# A nanobody interface on an SseB N-terminal domain-containing protein

The nanobody covered a surface of the SseB protein N-terminal domain-containing protein formed by strands and their adjoining loops, with helices at one edge. This surface presented hydrophobic side chains alongside polar groups and exposed backbone.

Target sequence: MAAKKAKSAKSAKKKPAPEDFRSEALAQALEKQDVAAVALALRHGTTVVPLVKPGARDNPLDSGEVWTYRDPNSGDLALLLFSDARNKPDNLPPGVGIYTADWLRAFLGTHPITTVFLDIAGPHPMQASPEEILKALEA

Starting nanobody sequence: QLQLVESGGGLVQAGGSLRLSCTASGSVFRMGWFRQGPGKEREFVAYILVILGSKYYADSVKGRFTISRDNAKNTLYLQMNSLKSEDTAVYYCAAYEQNTGPPKLVWGKGTRVTVSS

Predicted structure:
């Protein structure tokens, strides 16, 4: 099976390949660099999340282990979130999932994440602490 | 406040090589190089993601320029080989500071590279 990559990231097409995953509300909020809009998008929308192994593309809640970056010196963990799978650095495993605020709240509550990056390789990157993210999810 | 200090610019003959350096005064999560040639707009050259080491290059410099970073020294490098007259520009270090809410792209003062024929 070969999933076709649409040149437009916004096409609603066949079963998408990982590179077609997009969280439109978050992408638009990041483009504006509007912290309030990002908070709203995280709370009510989705995020693209890197996986250690490929997961089910059409069932993001049934995905495998979430990939996190561990700093080799400090041991600190970072969570990388994306508005679009195309913004995922190529040197990460190919798997992605699309997750909601409920997952994000639970993950940050059960893992010692110290930093969250949004679209770290994209045109409009943003960084936040887990505390800032959890606060955004409550409002 | 994050500061970026570039060095390594100078005059070089076409076909030659030059190495630029940029030292950051604080934690950054993304560092890169831009350049502005005479009468031109500032353009992207290369950047590196600090925590992942992922590297990105403008098409015009791929294969000729290599970006790298010494994490212990908080210093970014740009190795420029096979230089052409169109590489003549002021080269700016730029970085996204870690530890801030809204992202802030910070710029260095620039270092001049002149490629003579």
């Amino acid at each position: 099976m070969a999933a076709k990559k649409a040149k437009s990231a916004k096409s609603a097409k066949k079963k998408p390949a990982p590179e077609d995953f997009r969280s439109e509300a978050l992408a638009q909020a990041l483009e504006k660099q509007d912290v309030a809009a990002v908070a709203l998008a995280l709370r009510h929308g989705t995020t693209v999340v890197p996986l250690v192994k490929p997961g089910a593309r059409d069932n993001p809640l049934d995905s495998g282990e979430v990939w996190t970056y561990r700093d080799p010196n400090s041991g600190d963990l970072a969570l990388l979130l994306f508005s679009d799978a195309r913004n995922k650095p190529d040197n990460l495993p190919p798997g992605v999932g699309i997750y909601t605020a409920d997952w994000l709240r639970a993950f940050l509550g059960t893992h010692p994440i110290t930093t969250v990056f949004l679209d770290i390789a994209g045109p409009h990157p943003m960084q936040a602490s887990p505390e800032e993210i959890l606060k955004a999810l409550e409002a | 406040q994050l500061q970026l200090v570039e060095s390594g610019g100078g005059l070089v003959q076409a076909g030659g090589s030059l190495r630029l350096s940029c030292t950051a005064s604080g934690s950054v999560f993304r560092m890169g190089w831009f350049r502005q040639g005479p009468g031109k707009e500032r353009e992207f050259v290369a950047y590196i993601l600090v925590i992942l080491g992922s590297k990105y290059y403008a098409d015009s410099v791929k294969g000729r320029f290599t970006i790298s970073r010494d994490n212990a020294k908080n210093t970014l490098y740009l190795q420029m080989n096979s230089l052409k007259s169109e590489d003549t520009a002021v080269y700016y270090c730029a970085a996204y500071e870690q530890n801030t809410g809204p992202p802030k792209l910070v710029w260095g003062k620039g270092t001049r590279v002149t490629v003579s024929s």

All structures were computed, and changes in binding reflect a model's assessment of each variant's interface rather than measurements. Residues were numbered sequentially along each chain, not by an antibody scheme. Each trial mutated the best nanobody so far, the incumbent, and was compared with it.

## The hydrophobic patch and adjoining loops

Trial 1 introduced Phe29Leu + Arg30Ser. Binder Phe29 had rested against target Phe117, Ile120, Pro125 and Gln127, while Arg30 had touched Pro125 and hydrogen-bonded to the backbone of Ile120 and Gly122. The variant was a far poorer predicted binder. It could not be placed reliably, possibly because the smaller side chains gave up both packing and polar anchoring.

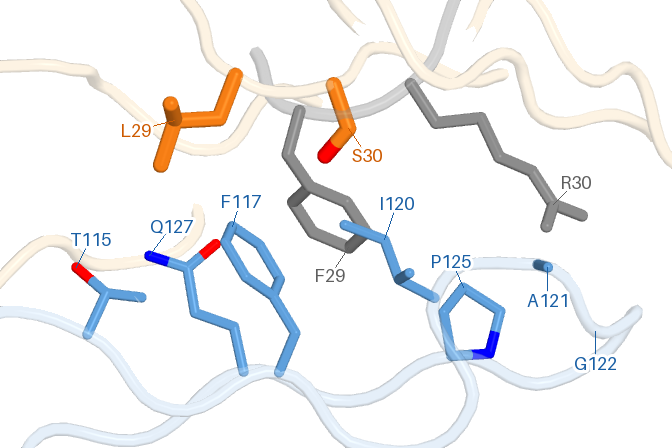
Phe29Leu + Arg30Ser near target Phe117, Ile120, Gly122 and Pro125, with old side chains gray, new ones orange and target residues blue. These views use one predicted model apiece and draw its polar contacts as dashes; the discussion ignores those that don't recur across predictions.

In trial 2, Leu52Arg + Asn99Ser replaced a leucine that contacted target Tyr69, Pro89 and Leu92 and bonded through its backbone to Asn91, and an asparagine that grazed target Gln127. The pair was predicted to impair binding severely. No dependable pose emerged; a charged side chain may have suited Leu52's largely nonpolar surroundings poorly.

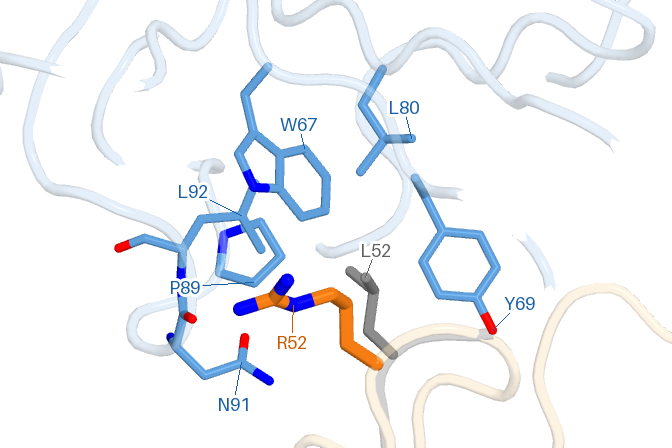
Leu52Arg, laid onto the incumbent's pose, beside target Tyr69, Pro89 and Leu92.

Trial 3 combined Ile51Asn + Thr100Asp. Binder Ile51 had packed against target Tyr69, Phe117 and Ile120, with a backbone hydrogen bond to Tyr69; Thr100 had only brushed target Gln127. A much poorer predicted binder resulted. Its placement was uncertain, but burying a polar amide in this hydrophobic patch was a plausible cost.

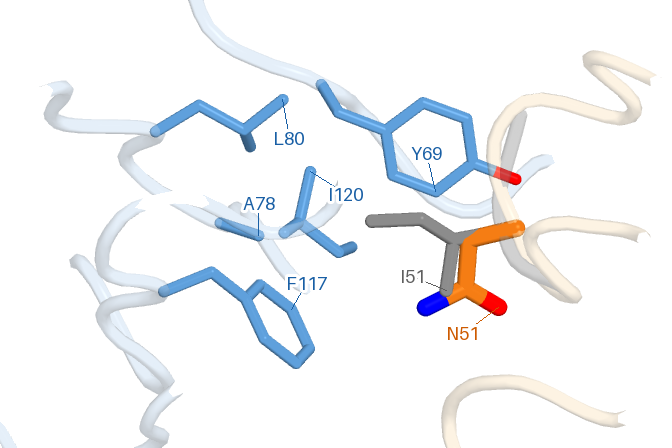
Ile51Asn, laid onto the incumbent's pose, beside target Tyr69, Phe117 and Ile120.

Trial 4, Arg30Gln + Gly101Lys, altered the arginine bonded to the target's loop backbone and a glycine lightly touching target Gln127. These mutations were predicted to impair binding greatly. The pose was again unreliable. Glutamine may have lacked arginine's reach, although the lysine could also have contributed.

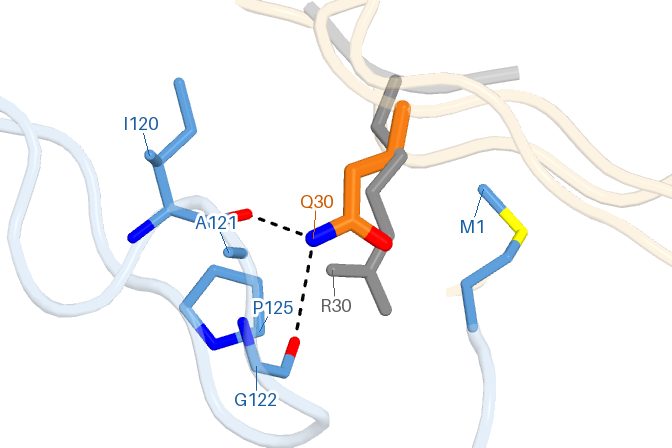
Arg30Gln near target Ile120, Gly122 and Pro125.

## Around target Gln127 and Asn91

Trial 5 applied Thr100Ser + Pro103Ser to the starting design. Binder Thr100 had lain at the fringe of target Gln127, and Pro103 against target Gln33 and Met126. The variant was a better predicted binder and became the incumbent. Ser100 hydrogen-bonded to target Glu132, while Ser103 bonded to the backbone of target Pro125 and, through its own backbone, to Gln33. Binder Gly101 gained a backbone-to-backbone bond with target Gln127, which Phe29 no longer packed against. The two mutations may together have let the loop settle along the target strand.

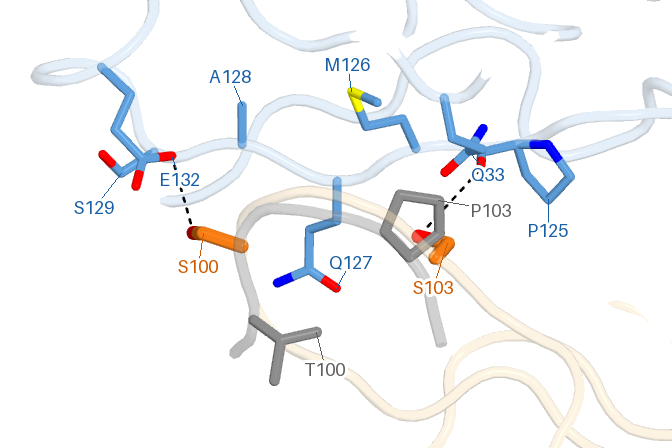
Thr100Ser + Pro103Ser with target Gln33, Pro125, Gln127 and Glu132.

Trial 6 tested Leu52Tyr + Gln98Tyr. Binder Leu52 now lay against target Trp67, Tyr69 and Pro89, still bonded to Asn91, and Gln98 skimmed target Phe117 and Gln127. The tyrosine pair was predicted to impair binding sharply. Without a trustworthy pose, crowding by the larger rings remained a conjecture.

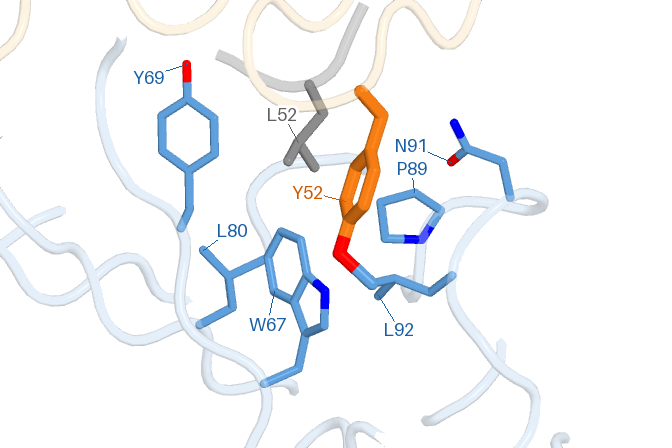
Leu52Tyr among target Trp67, Tyr69, Pro89 and Asn91.

In trial 7, Tyr47Ile + Ser100Ala changed residues that hydrogen-bonded to the target's Ala121 backbone and Glu132, respectively. This was a poorer predicted binder. Neither replacement kept a stable contact, and binder Gly101 lost its bond to target Gln127. Gains elsewhere, including a bond from binder Asn99 to Gln127, apparently did not compensate, though the cost could not be assigned to either mutation alone.

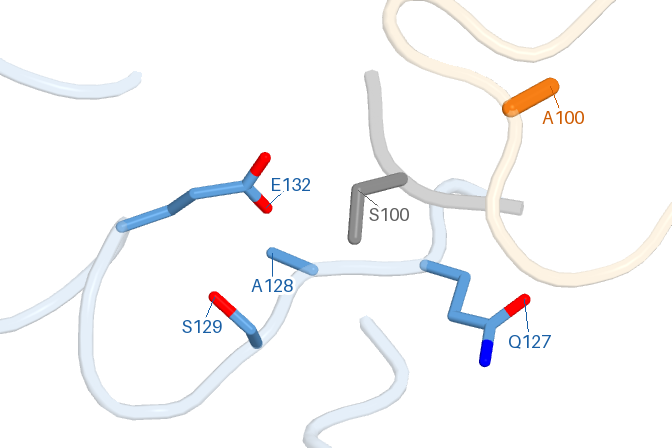
Ser100Ala near target Gln127 and Glu132.

Trial 8 exchanged isomers with Ile51Leu + Leu52Ile, at positions facing the target's Tyr69, Phe117 and Ile120 patch and its Pro89 loop. The exchange was predicted to impair binding. Both backbone hydrogen bonds survived, but Leu51 no longer reached target Ile120, and Ile52 traded target Tyr69 for Leu92. Binder Leu49 also lost target Pro89. Side-chain branching therefore seemed to matter beyond hydrophobicity alone.

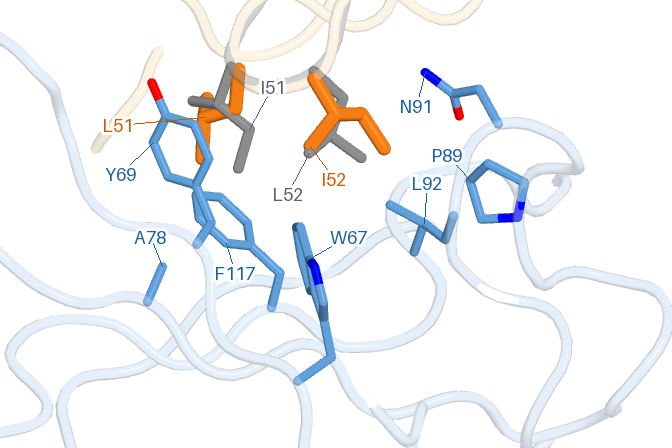
Ile51Leu + Leu52Ile with target Trp67, Tyr69, Pro89, Leu92 and Phe117.

Trial 9 made Phe29Trp + Tyr56Leu. Binder Phe29 had covered target Phe117, Ile120 and Pro125, while Tyr56 had made glancing contact with target Pro89, Asp90 and Ala121. The result was a poorer predicted binder. Trp29 added target Met126 and Gln127, but Leu56 had no lasting partner, and binder Leu52 lost target Trp67 and Pro89. The larger ring may have shifted the nanobody at the expense of packing elsewhere.

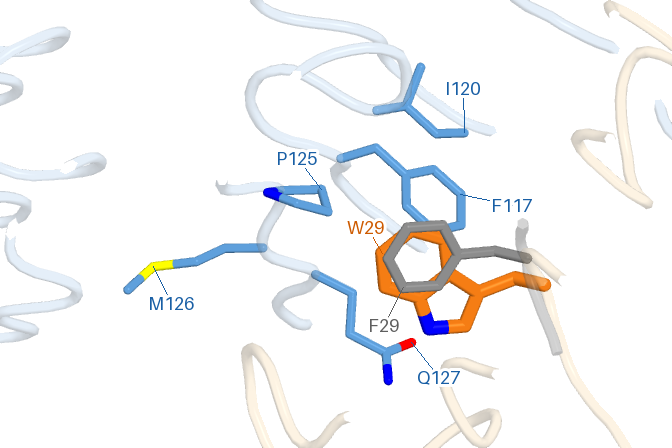
Phe29Trp beside target Phe117, Ile120, Pro125, Met126 and Gln127.

Trial 10, Asn99Phe + Ser100Leu, replaced an asparagine whose backbone bonded to target Gln127 and the serine bonded to target Glu132. Together they were predicted to impair binding greatly. Phe99 scarcely met Gln127, while Leu100 lay against target Gln127, Ala128 and Ser129. Bulky nonpolar groups probably substituted poorly for hydrogen bonding along this fairly polar stretch.

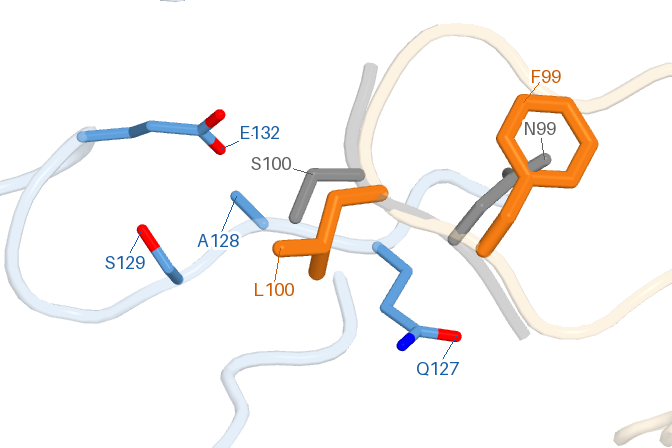
Asn99Phe + Ser100Leu near target Gln127, Ala128, Ser129 and Glu132.

## The helical edge and peripheral contacts

Trial 11 introduced Ser100Ala + Gly101Phe. Binder Ser100 had bonded to target Glu132, and Gly101 had paired backbone to backbone with target Gln127. The combination was predicted to improve binding and was carried forward. Ala100 only grazed Gln127, but Phe101 packed against target Val35, Ala128 and Glu132. Binder Asn99 gained a bond to Gln127, and Phe29 and Tyr56 regained packing, although Ser103 lost its bond to target Pro125. Surface buried by the ring plausibly outweighed the lost bonds, but its effect was not isolated.

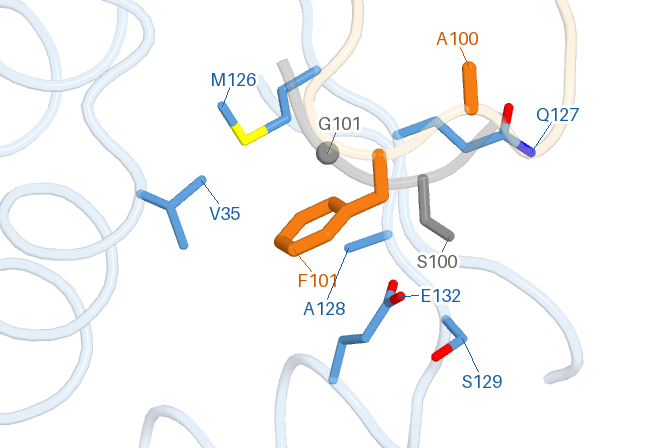
Ser100Ala + Gly101Phe with target Val35, Gln127, Ala128 and Glu132.

In trial 12, Gln98Arg + Phe101Gly changed a glutamine marginally touching target Gln127 and the ring lying on target Val35, Ala128 and Glu132. The variant was a poorer predicted binder. Arg98 formed a salt bridge with target Asp71, but Gly101 hardly reached Gln127, and binder Asn99 lost a bond there. The charge pair apparently could not replace the aromatic packing.

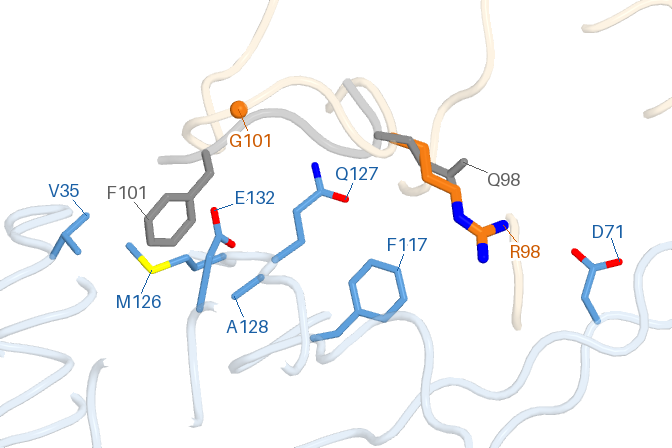
Gln98Arg + Phe101Gly near target Val35, Asp71, Gln127 and Glu132.

Trial 13 paired Arg30Val + Phe101Ser, altering the arginine bonded to the backbone of target Ile120 and Gly122 and the ring beside target Val35. This gave a far poorer predicted binder. Val30 merely brushed target Ile120 and Pro125, Ser101 hydrogen-bonded to target Glu132, and binder Tyr56 lost its packing. The interface had probably been weakened at both mutated sites.

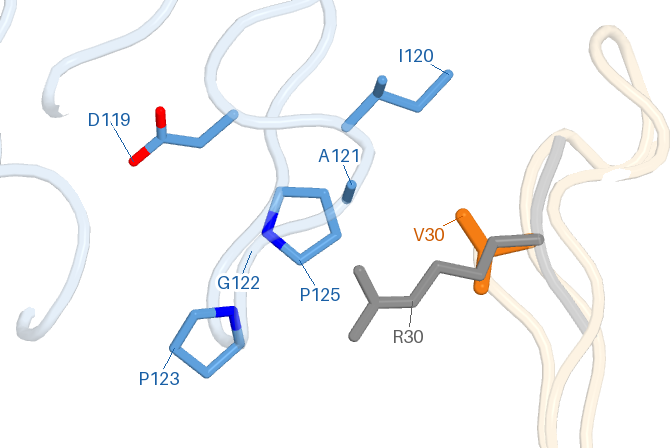
Arg30Val beside target Ile120, Gly122 and Pro125.

Trial 14 tested Tyr56Ile + Pro102Ser, at residues resting on target Ala121 and Val35, respectively. The mutations were predicted to impair binding. Ile56 made no consistent contact, Ser102 only skimmed target Met126, and binder Asn99 and Ser103 lost bonds to target Gln127. Despite new packing by binder Gln98 and Phe101, removing the rigid proline may have loosened the loop.

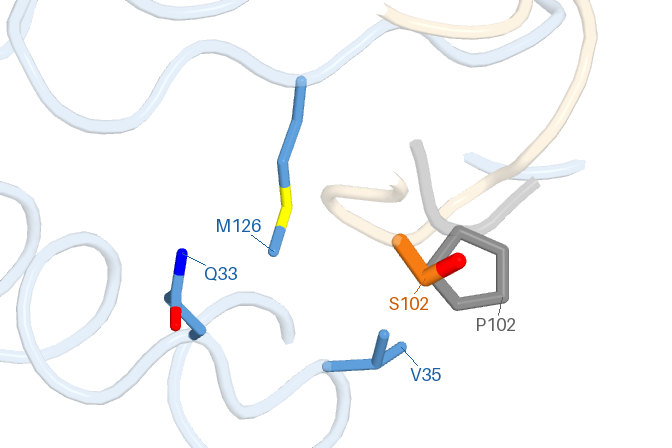
Pro102Ser near target Gln33, Val35 and Met126.

Trial 15, Ile51Leu + Phe101Leu, revisited the residues seated on the target's hydrophobic patch and helical edge. It yielded a poorer predicted binder. Leu51 again kept target Tyr69 and Phe117 but missed Ile120, while Leu101 kept target Val35 and Glu132 but exchanged Ala128 for Met126. Either imperfect fit could have been responsible.

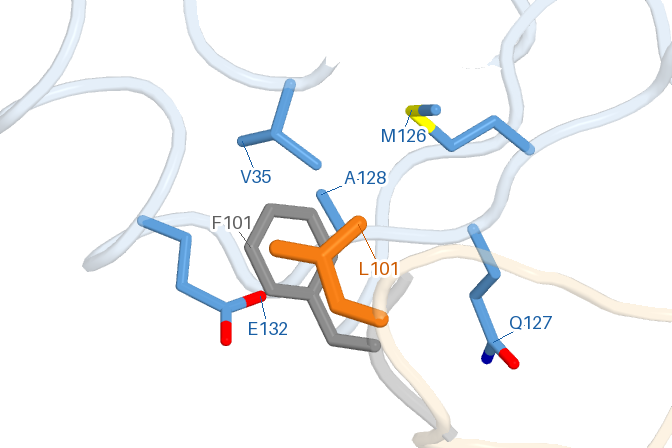
Phe101Leu with target Val35, Met126, Ala128 and Glu132.

Trial 16 made Ser54Tyr + Ser103Asn. Binder Ser54 had hydrogen-bonded to target Asn91; Ser103 had touched target Met126 and bonded to the Gln127 backbone. The variant was a comparable predicted binder, and the incumbent was retained. Tyr54 packed against target Pro89, Asp90 and Asn91, while Asn103 preserved the serine's contacts and added a backbone bond to target Gln33. These gains may have been offset as binder Leu52 lost target Pro89 and Asn91, and Arg30 lost target Pro125.

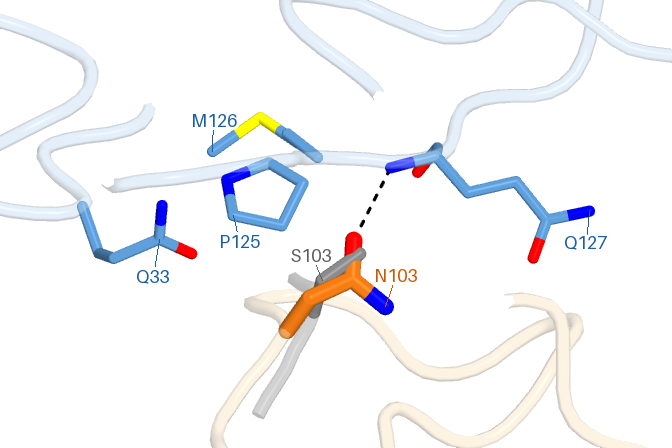
Ser103Asn beside target Gln33, Met126 and Gln127.

## The interface as a whole

The best design came from trial 11 and was a far better predicted binder than the start, with a confidently modelled interface. Its net mutations, accumulated in trials 5 and 11, were Thr100Ala + Gly101Phe + Pro103Ser.

Final nanobody sequence: QLQLVESGGGLVQAGGSLRLSCTASGSVFRMGWFRQGPGKEREFVAYILVILGSKYYADSVKGRFTISRDNAKNTLYLQMNSLKSEDTAVYYCAAYEQNAFPSKLVWGKGTRVTVSS

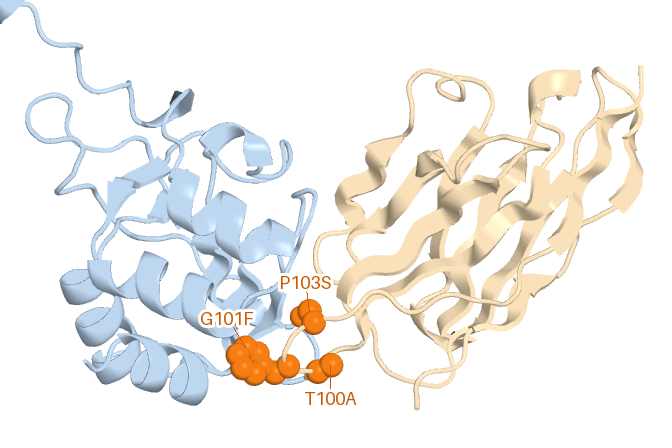
The final complex, with the target pale blue, the binder pale orange and side chains differing from the start as orange spheres.

Because mutations came in pairs, preferences at single positions remained inferences. The predictions favored binder Phe29 and Ile51 on the target's Phe117 and Ile120 patch, Leu52 beside target Tyr69 and Pro89, and a long hydrogen-bond donor, Arg30, reaching the target's loop backbone. Binder tyrosines 47 and 56 supported these contacts at target Ala121.

In the binder's third variable loop, the predictions favored polar Asn99 facing target Gln127, a small residue at 100, aromatic Phe101 and rigid Pro102 against target Val35, and serine or perhaps asparagine at 103. They disfavored variants that shortened Arg30, changed the size of Phe29, altered polarity or shape at 51 and 52, placed bulky hydrophobic groups at 99 and 100, or removed the ring at 101.